The target is the MvdD-like pre-ATP grasp domain-containing protein from Ruminococcus flavefaciens.

Target sequence: MSKILIITYSYDKTVDYIMKKFNHKADFFRFNVDLFSEYKVTISAVNWEIAHGNDTISKDTTTSIYYRKPAFPDTSEFEIEYRRMINSDILAIIYGLSQQLFQLLYGIQVQKQEN

Starting nanobody, numbered sequentially along the chain: EVQLVESGGGLVQPGGSLRLSCAASGRTSSIPNMAWFRQAPGQEREFVAGISLNFQFELYADSVRGRFTNSRDNSKNTLYLQMNSLRAEDTAVYYCAAFKTGNIRDLFNPDAVDYWGQGTLVTVSS

This is the structural model for those sequences.
């Protein structure tokens, strides 16, 4: 069934309002990036899937993406040299979901291996 | 140094299942990402699956997506690969790989691997 992916943060009151007002007209999947650890993200060259508890959304079921400026999760439990890389990887995933960068990344790898 | 030891390979019929293990030892606190690669006879090593040790990011080759699943036991520093619905083309030596970098983009690149295991053979044949 088709869904609307909302990329946001847990405190985004505008998204709270939109979901409350329009939940009877649309099936939303809310991806609160500041709570990234509550989600499981699975990626391949041709598809992606995000799970949160019993709810899931994938590239094939997404009809539109509503991008809000997300807040990053707390990374203080990680060693300092990894914190920037963790945030960079989260950004790459988010931009890939919204701008399909994963296909570009896998395309580069496939061309490199063909040579 | 980090040492990786794979186990769990064997002979299995098509449609069957195996679970591979990769035990990591040594200076494992510096290893943010791990992956599985495989090599069939006469072929190059190819990416199978990757996982961030501290994130819930999982990458899969399209040929195994939906059939293979990563999991981990951080208390034992062990990465598992559950392989279901096995096919003849899955026959290969499977290698565990570890990366010093935290860059998720390196997980599919064998040239970025810092540590390799010695491999475990999986044969899928009737």

All structures and outcomes described here were computed, so each verdict is a prediction and not a laboratory measurement.

## Round 1: Gly102Leu

Gly102Leu, in the binder's CDR3, was predicted to weaken binding. The glycine had only grazed Met85 and Asp89 on a target helix, and the variant could not be placed on the target with confidence. Glycine is small and allows unusual backbone angles, so leucine may have crowded or reshaped the loop. The starting design remained the current lead.

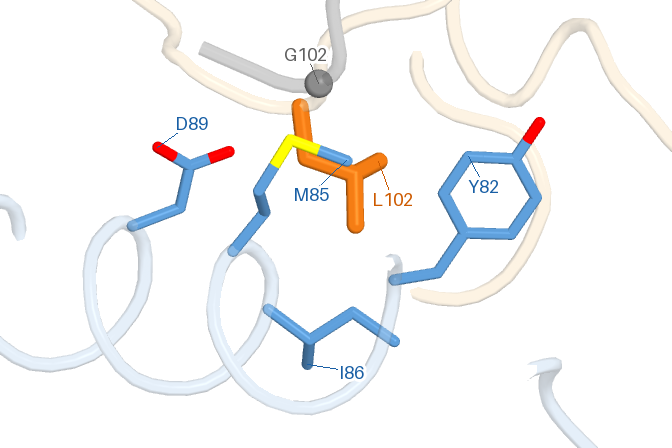
Gly102Leu near target Tyr82, Met85, Ile86 and Asp89, with the old residue in gray, the new one in orange and the target's residues in blue. Dashes in these pictures mark polar contacts in a single prediction; the text goes by what most predictions agree on, which may be fewer bonds.

## Round 2: Leu59Tyr and Asp111Tyr

With Leu59Tyr in CDR2 and Asp111Tyr in CDR3, the design scored below the current lead. Both original residues were peripheral, Leu59 brushing target Ile43 and Tyr106, and Asp111 brushing target Lys112. No reliable complex emerged to show which tyrosine was poorly accommodated, and both were dropped.

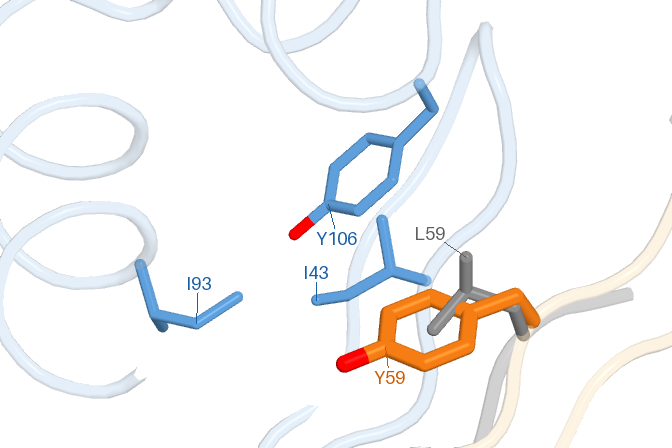
Leu59Tyr beside target Ile43, Ile93 and Tyr106.

## Round 3: Ile31Val and Pro32Ser

Predicted affinity decreased when Ile31Val and Pro32Ser were made in CDR1. Pro32 had rested against the ring of target Tyr82, which Ile31 only skimmed. Serine offers less nonpolar surface and rigidity than proline, a plausible cost, but the variant's binding mode was uncertain and the two effects could not be separated. Neither substitution was kept.

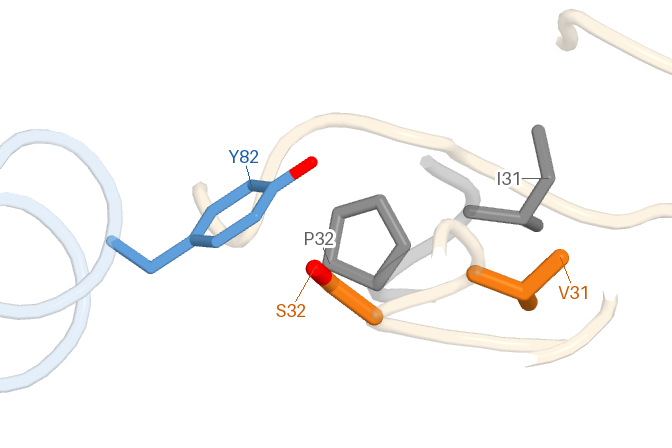
Pro32Ser and Ile31Val next to target Tyr82.

## Round 4: Pro32Tyr and Phe108His

Pro32Tyr in CDR1 and Phe108His in CDR3 were together predicted to boost binding. Where proline had reached only target Tyr82, tyrosine also lay against Met85 and Ile86, and it hydrogen-bonded to their backbone and to Asp89. Binder Phe108 had contacted target Gln109, whereas histidine leaned on target Tyr106 and hydrogen-bonded to its backbone. Either substitution could have supplied the gain, and both entered the current lead.

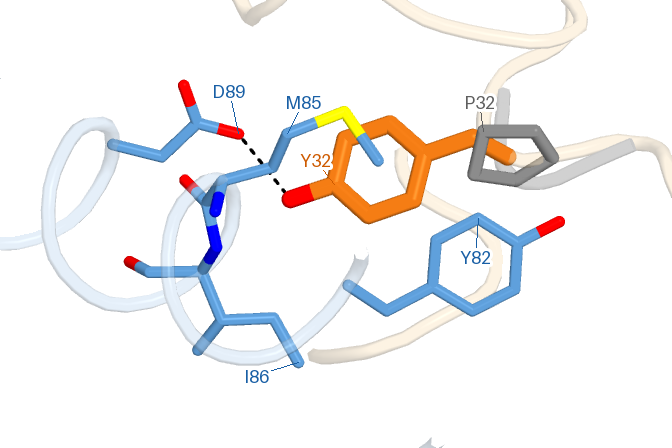
Pro32Tyr with target Tyr82, Met85, Ile86 and Asp89.

## Round 5: Gly102Arg and Arg105Pro

The CDR3 pair Gly102Arg and Arg105Pro ranked far lower than the current lead. Binder Gly102 had been at the fringe of target Met85, and binder Arg105 had lain against the target's Leu105. The variant had no dependable placement. Removing a glycine and adding a proline both restrict a backbone, so the loop may have lost its preferred shape. The pair was discarded.

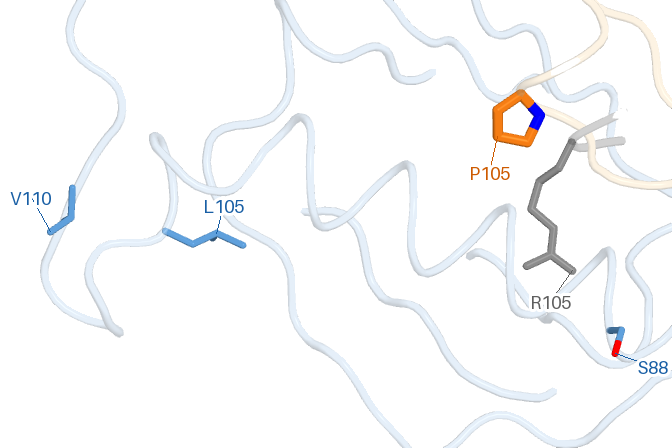
Arg105Pro near target Ser88, Leu105 and Val110.

## Round 6: Asn103Arg

Asn103Arg, also in CDR3, was predicted to strengthen binding. Asparagine had scarcely reached target Ser88 and Asp89, but arginine settled against target Met85, probably helped by its longer hydrocarbon stem. It formed no salt bridge in this model. Elsewhere, binder Phe55 gained contact with target Ser37, while binder Tyr32 lost contact with target Ile86. The variant became the current lead.

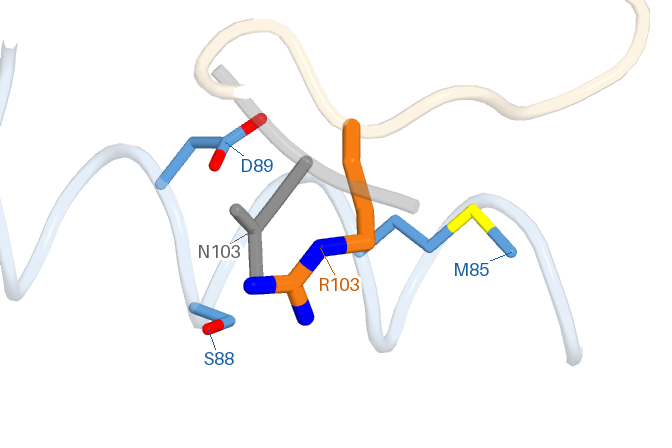
Asn103Arg alongside target Met85, Ser88 and Asp89.

## Round 7: Ile104Gly

Predicted affinity fell with Ile104Gly in CDR3. Isoleucine had pressed against target Asp89 and hydrogen-bonded to it through the binder's backbone. Glycine did neither, the binder shifted, and its Arg103 left target Met85. Since glycine can also make backbone hydrogen bonds, the loss suggests that a bulky side chain helped hold the loop in place. Ile104 was retained.

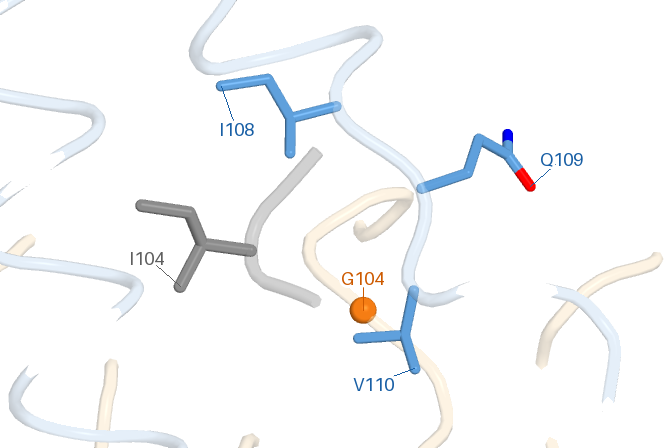
Ile104Gly with target Ile108, Gln109 and Val110, the old binder laid onto the new pose.

## Round 8: Tyr32Asn and Glu58Asp

Tyr32Asn in CDR1, combined with Glu58Asp in CDR2, was predicted to diminish binding sharply. Tyr32 had covered target Tyr82. Glu58 had formed a salt bridge with target Lys40 and backbone hydrogen bonds with Val41 and Ile43, pairing with a target strand as in a β-sheet. Aspartate keeps the charge but has less reach and favors strands less, while asparagine gives up the aromatic surface. Without a trustworthy complex, neither could be singled out, and the current lead stood.

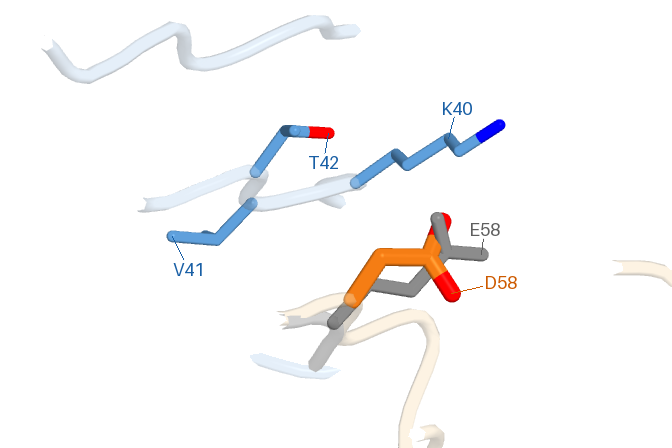
Glu58Asp beside target Lys40, Val41 and Thr42.

## Round 9: Phe57Glu

The CDR2 variant Phe57Glu scored far below the current lead. Phenylalanine had sat among target Val41, Ile43 and Ile93, a hydrophobic patch where strand meets helix. The variant could not be positioned confidently, probably because burying a carboxylate there would strip it of water without offering a compensating partner. It was not carried forward.

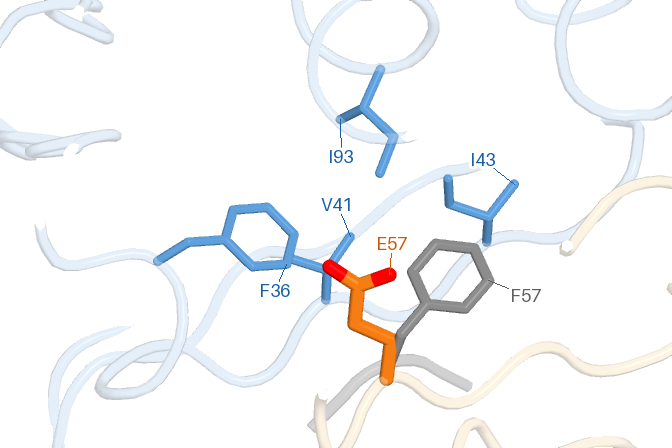
Phe57Glu among target Phe36, Val41, Ile43 and Ile93, the variant laid onto the earlier design's pose.

## Round 10: Gln56Trp and Arg105Trp

Gln56Trp in CDR2 and Arg105Trp in CDR3 left predicted affinity about the same. Glutamine had hydrogen-bonded to the backbone of target Ser37 and touched Tyr39 and Lys40. Tryptophan instead met Phe36, Ser37, Pro73 and Ile86, preserving the backbone pairing with Val41. The other tryptophan gave up arginine's polar bonds to target Ser88 and Asp89 and added contact with Ala92.

The binder shifted, and its Phe55 lost target Phe36, Ser37 and Ile86. Trp56 thus seems to have taken over a neighbor's contacts. The current lead was unchanged.

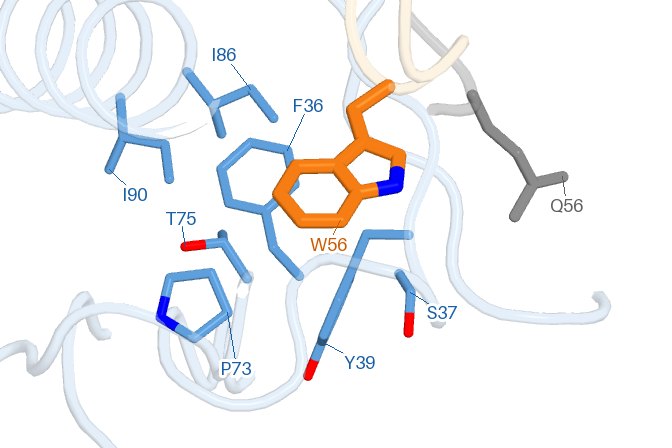
Gln56Trp with target Phe36, Ser37, Tyr39, Pro73 and Ile86.

## Round 11: Arg105Leu

Arg105Leu ranked higher than the current lead and replaced it. Arginine's hydrogen bond to target Ser88 and salt bridge to Asp89 disappeared. Leucine nestled against target Asp89 and Ile93, and its backbone hydrogen-bonded to Asp89, while binder Arg103 took over the salt bridge. This position apparently suited an aliphatic side chain that could cover the helix's hydrophobic face.

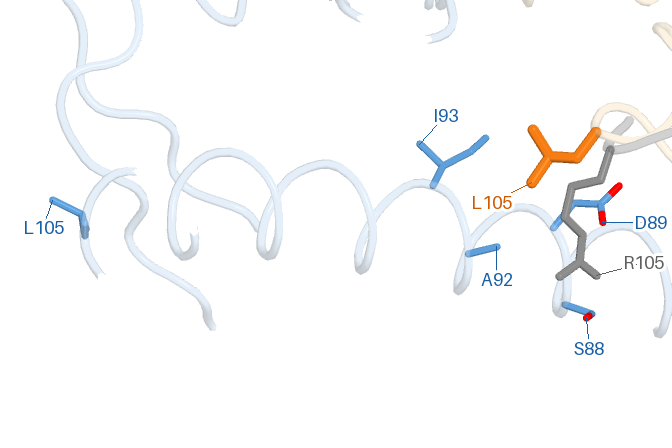
Arg105Leu amid target Ser88, Asp89, Ala92, Ile93 and Leu105.

## Round 12: Phe57Leu and Ile104Phe

Predicted affinity increased greatly with Phe57Leu in CDR2 and Ile104Phe in CDR3. Leu57 kept phenylalanine's contact with target Val41 but exchanged Ile43 and Ile93 for Phe36. Phe104 preserved the backbone hydrogen bond to target Asp89, though not isoleucine's packing against it. Binder Arg103 lost its salt bridge and moved from target Met85 to Ser88. These contacts did not explain so large a gain, and this round alone could not divide the credit. Both substitutions joined the current lead.

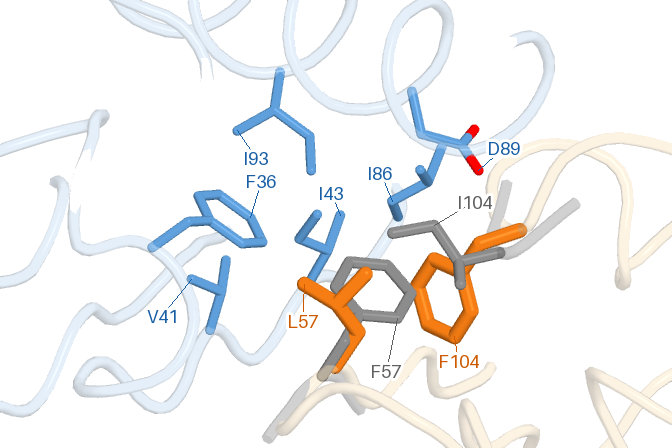
Phe57Leu and Ile104Phe with target Phe36, Val41, Ile43, Ile86, Asp89 and Ile93.

## Round 13: Leu105Met

Leu105Met scored about level with the current lead. Leucine had by now been resting on target Ala92 and Ile93. Methionine traded Ala92 for Ile43 and Phe102 while keeping the backbone hydrogen bond to Asp89. Either aliphatic side chain seemed adequate, and leucine stayed.

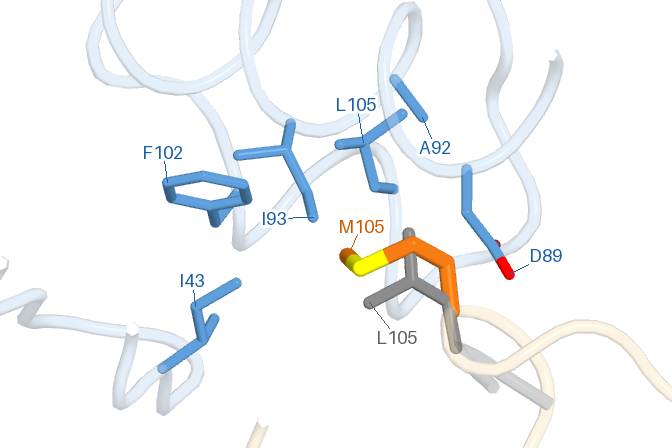
Leu105Met near target Ile43, Asp89, Ala92, Ile93 and Phe102.

## Round 14: Asn54Gly and Gly102Lys

Asn54Gly in CDR2 and Gly102Lys in CDR3 were predicted to weaken binding. Asn54 had fitted against the rings of target Phe78 and Tyr82, whereas glycine only approached Phe78. Lys102, like the glycine before it, made little contact with target Met85. The lost packing could account for the decline, but every replacement of Gly102 had occurred in a lower-ranking design, so lysine may have contributed. Both were set aside.

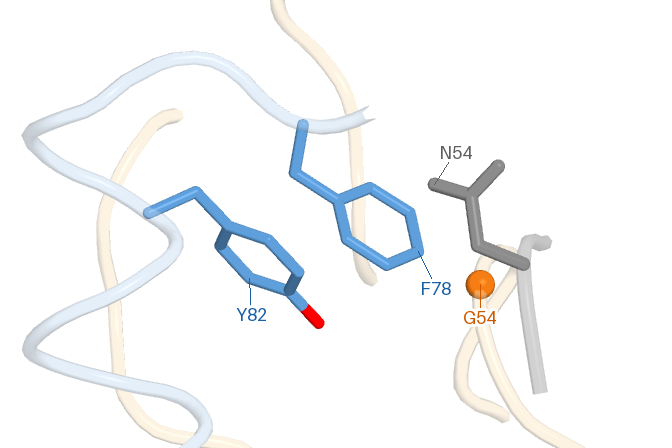
Asn54Gly next to target Phe78 and Tyr82.

## Round 15: Leu57His

Leu57His ranked far lower than the current lead. Histidine kept leucine's contact with target Phe36 but swapped Val41 for Ile93. The binder moved, and its Phe55 came away from target Phe36 and Ser37. As with glutamate, a polar group probably suited this hydrophobic patch poorly, and new hydrogen bonds from CDR1 did not compensate. Leu57 was kept.

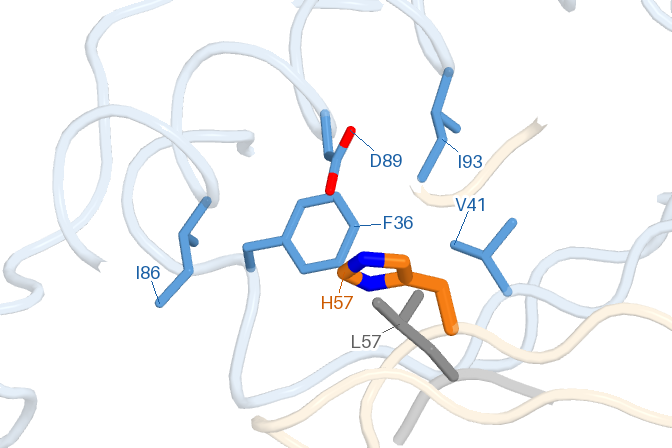
Leu57His among target Phe36, Val41, Ile86, Asp89 and Ile93.

## Round 16: Tyr32Ile

Tyr32Ile made little difference to predicted binding. In the current lead, tyrosine packed only against target Tyr82, and isoleucine did likewise. Nonpolar bulk therefore seemed sufficient at this stage, with no need for the ring or hydroxyl. The current lead retained tyrosine.

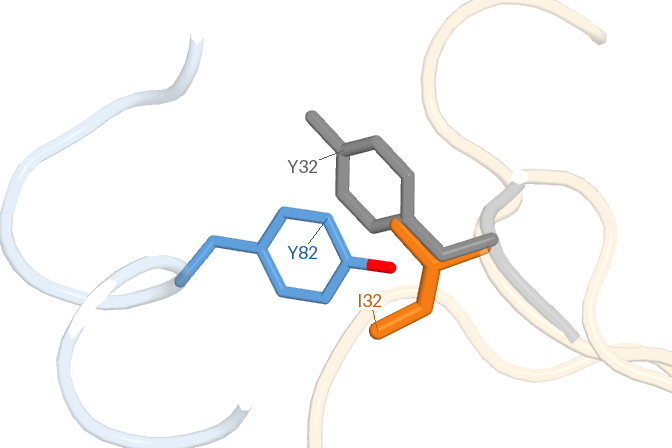
Tyr32Ile against target Tyr82, the old binder laid onto the new pose.

## Round 17: Leu57Phe

Restoring the original residue with Leu57Phe was predicted to diminish binding substantially. Phenylalanine kept leucine's contacts with target Phe36 and Val41 and added Ile93, but binder Asn54, Gln56 and Arg103 lost contact with target Tyr82, Tyr39 and Ser88, respectively. The larger ring may have kept its neighbors from seating well. Because Phe104 was unchanged, this reversal isolated the value of leucine and suggested that it supplied much of the gain in round 12. The current lead kept Leu57.

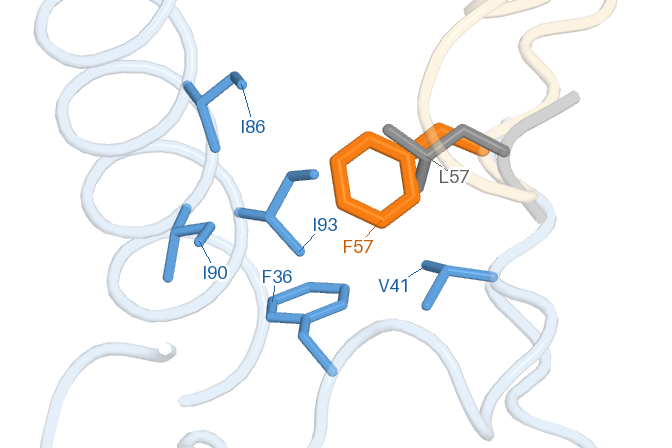
Leu57Phe with target Phe36, Val41, Ile86, Ile90 and Ile93.

## Round 18: Leu59Phe

With Leu59Phe in CDR2, the design scored below the current lead. Leucine had lain against target Ile43, and phenylalanine reached Tyr106 as well. However, binder Asn54 lost target Tyr82, and binder Arg103 and Leu105 lost target Ser88 and Ala92. An aromatic ring here may have disturbed the wider fit, consistent with the tyrosine in round 2. The substitution was not adopted.

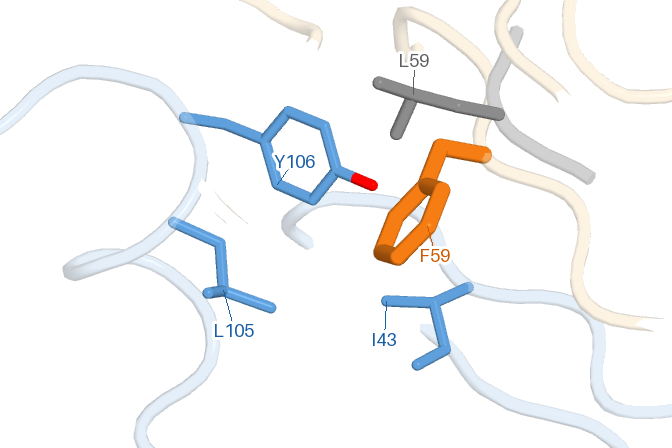
Leu59Phe beside target Ile43, Leu105 and Tyr106.

## What the predictions favor

The best design overall came from round 12 and carried Pro32Tyr, Phe57Leu, Asn103Arg, Ile104Phe, Arg105Leu and Phe108His. It ranked far higher than the starting nanobody, and its interface was modelled with confidence.

Final sequence: EVQLVESGGGLVQPGGSLRLSCAASGRTSSIYNMAWFRQAPGQEREFVAGISLNFQLELYADSVRGRFTNSRDNSKNTLYLQMNSLRAEDTAVYYCAAFKTGRFLDLHNPDAVDYWGQGTLVTVSS

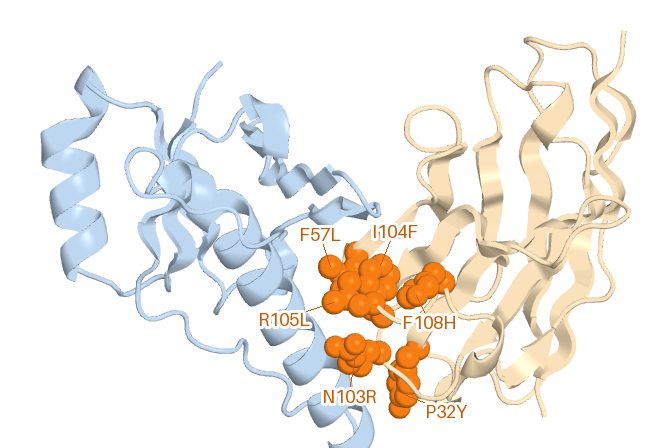
The whole final complex, with the target in pale blue, the binder in pale orange and the side chains that differ from the start as orange spheres.

The predictions favor a binder that pairs with the target's strand and covers the neighboring hydrophobic surface. The backbone of binder Gln56, Glu58 and Tyr60 hydrogen-bonded to target Val41 and Ile43, with Glu58 bridging to target Lys40 and binder Asp62 bonding to target Ser44 and Ala45. Position 57 showed the sharpest preference, for a medium-sized aliphatic side chain against target Phe36 and Val41. Leucine also suited position 59. Binder Asn54 and Phe55 covered target Phe78 and Tyr82, and either tyrosine or isoleucine served at position 32.

In CDR3, the predictions favor glycine at 102, arginine at 103, a bulky hydrophobic residue at 104, and leucine or methionine at 105, with the backbone of the last two positions hydrogen-bonded to target Asp89. They disfavor charged, polar or aromatic side chains at 57, aromatic rings at 59 and glycine at 104. Larger side chains that gain contacts of their own while dislodging their neighbors are also best avoided.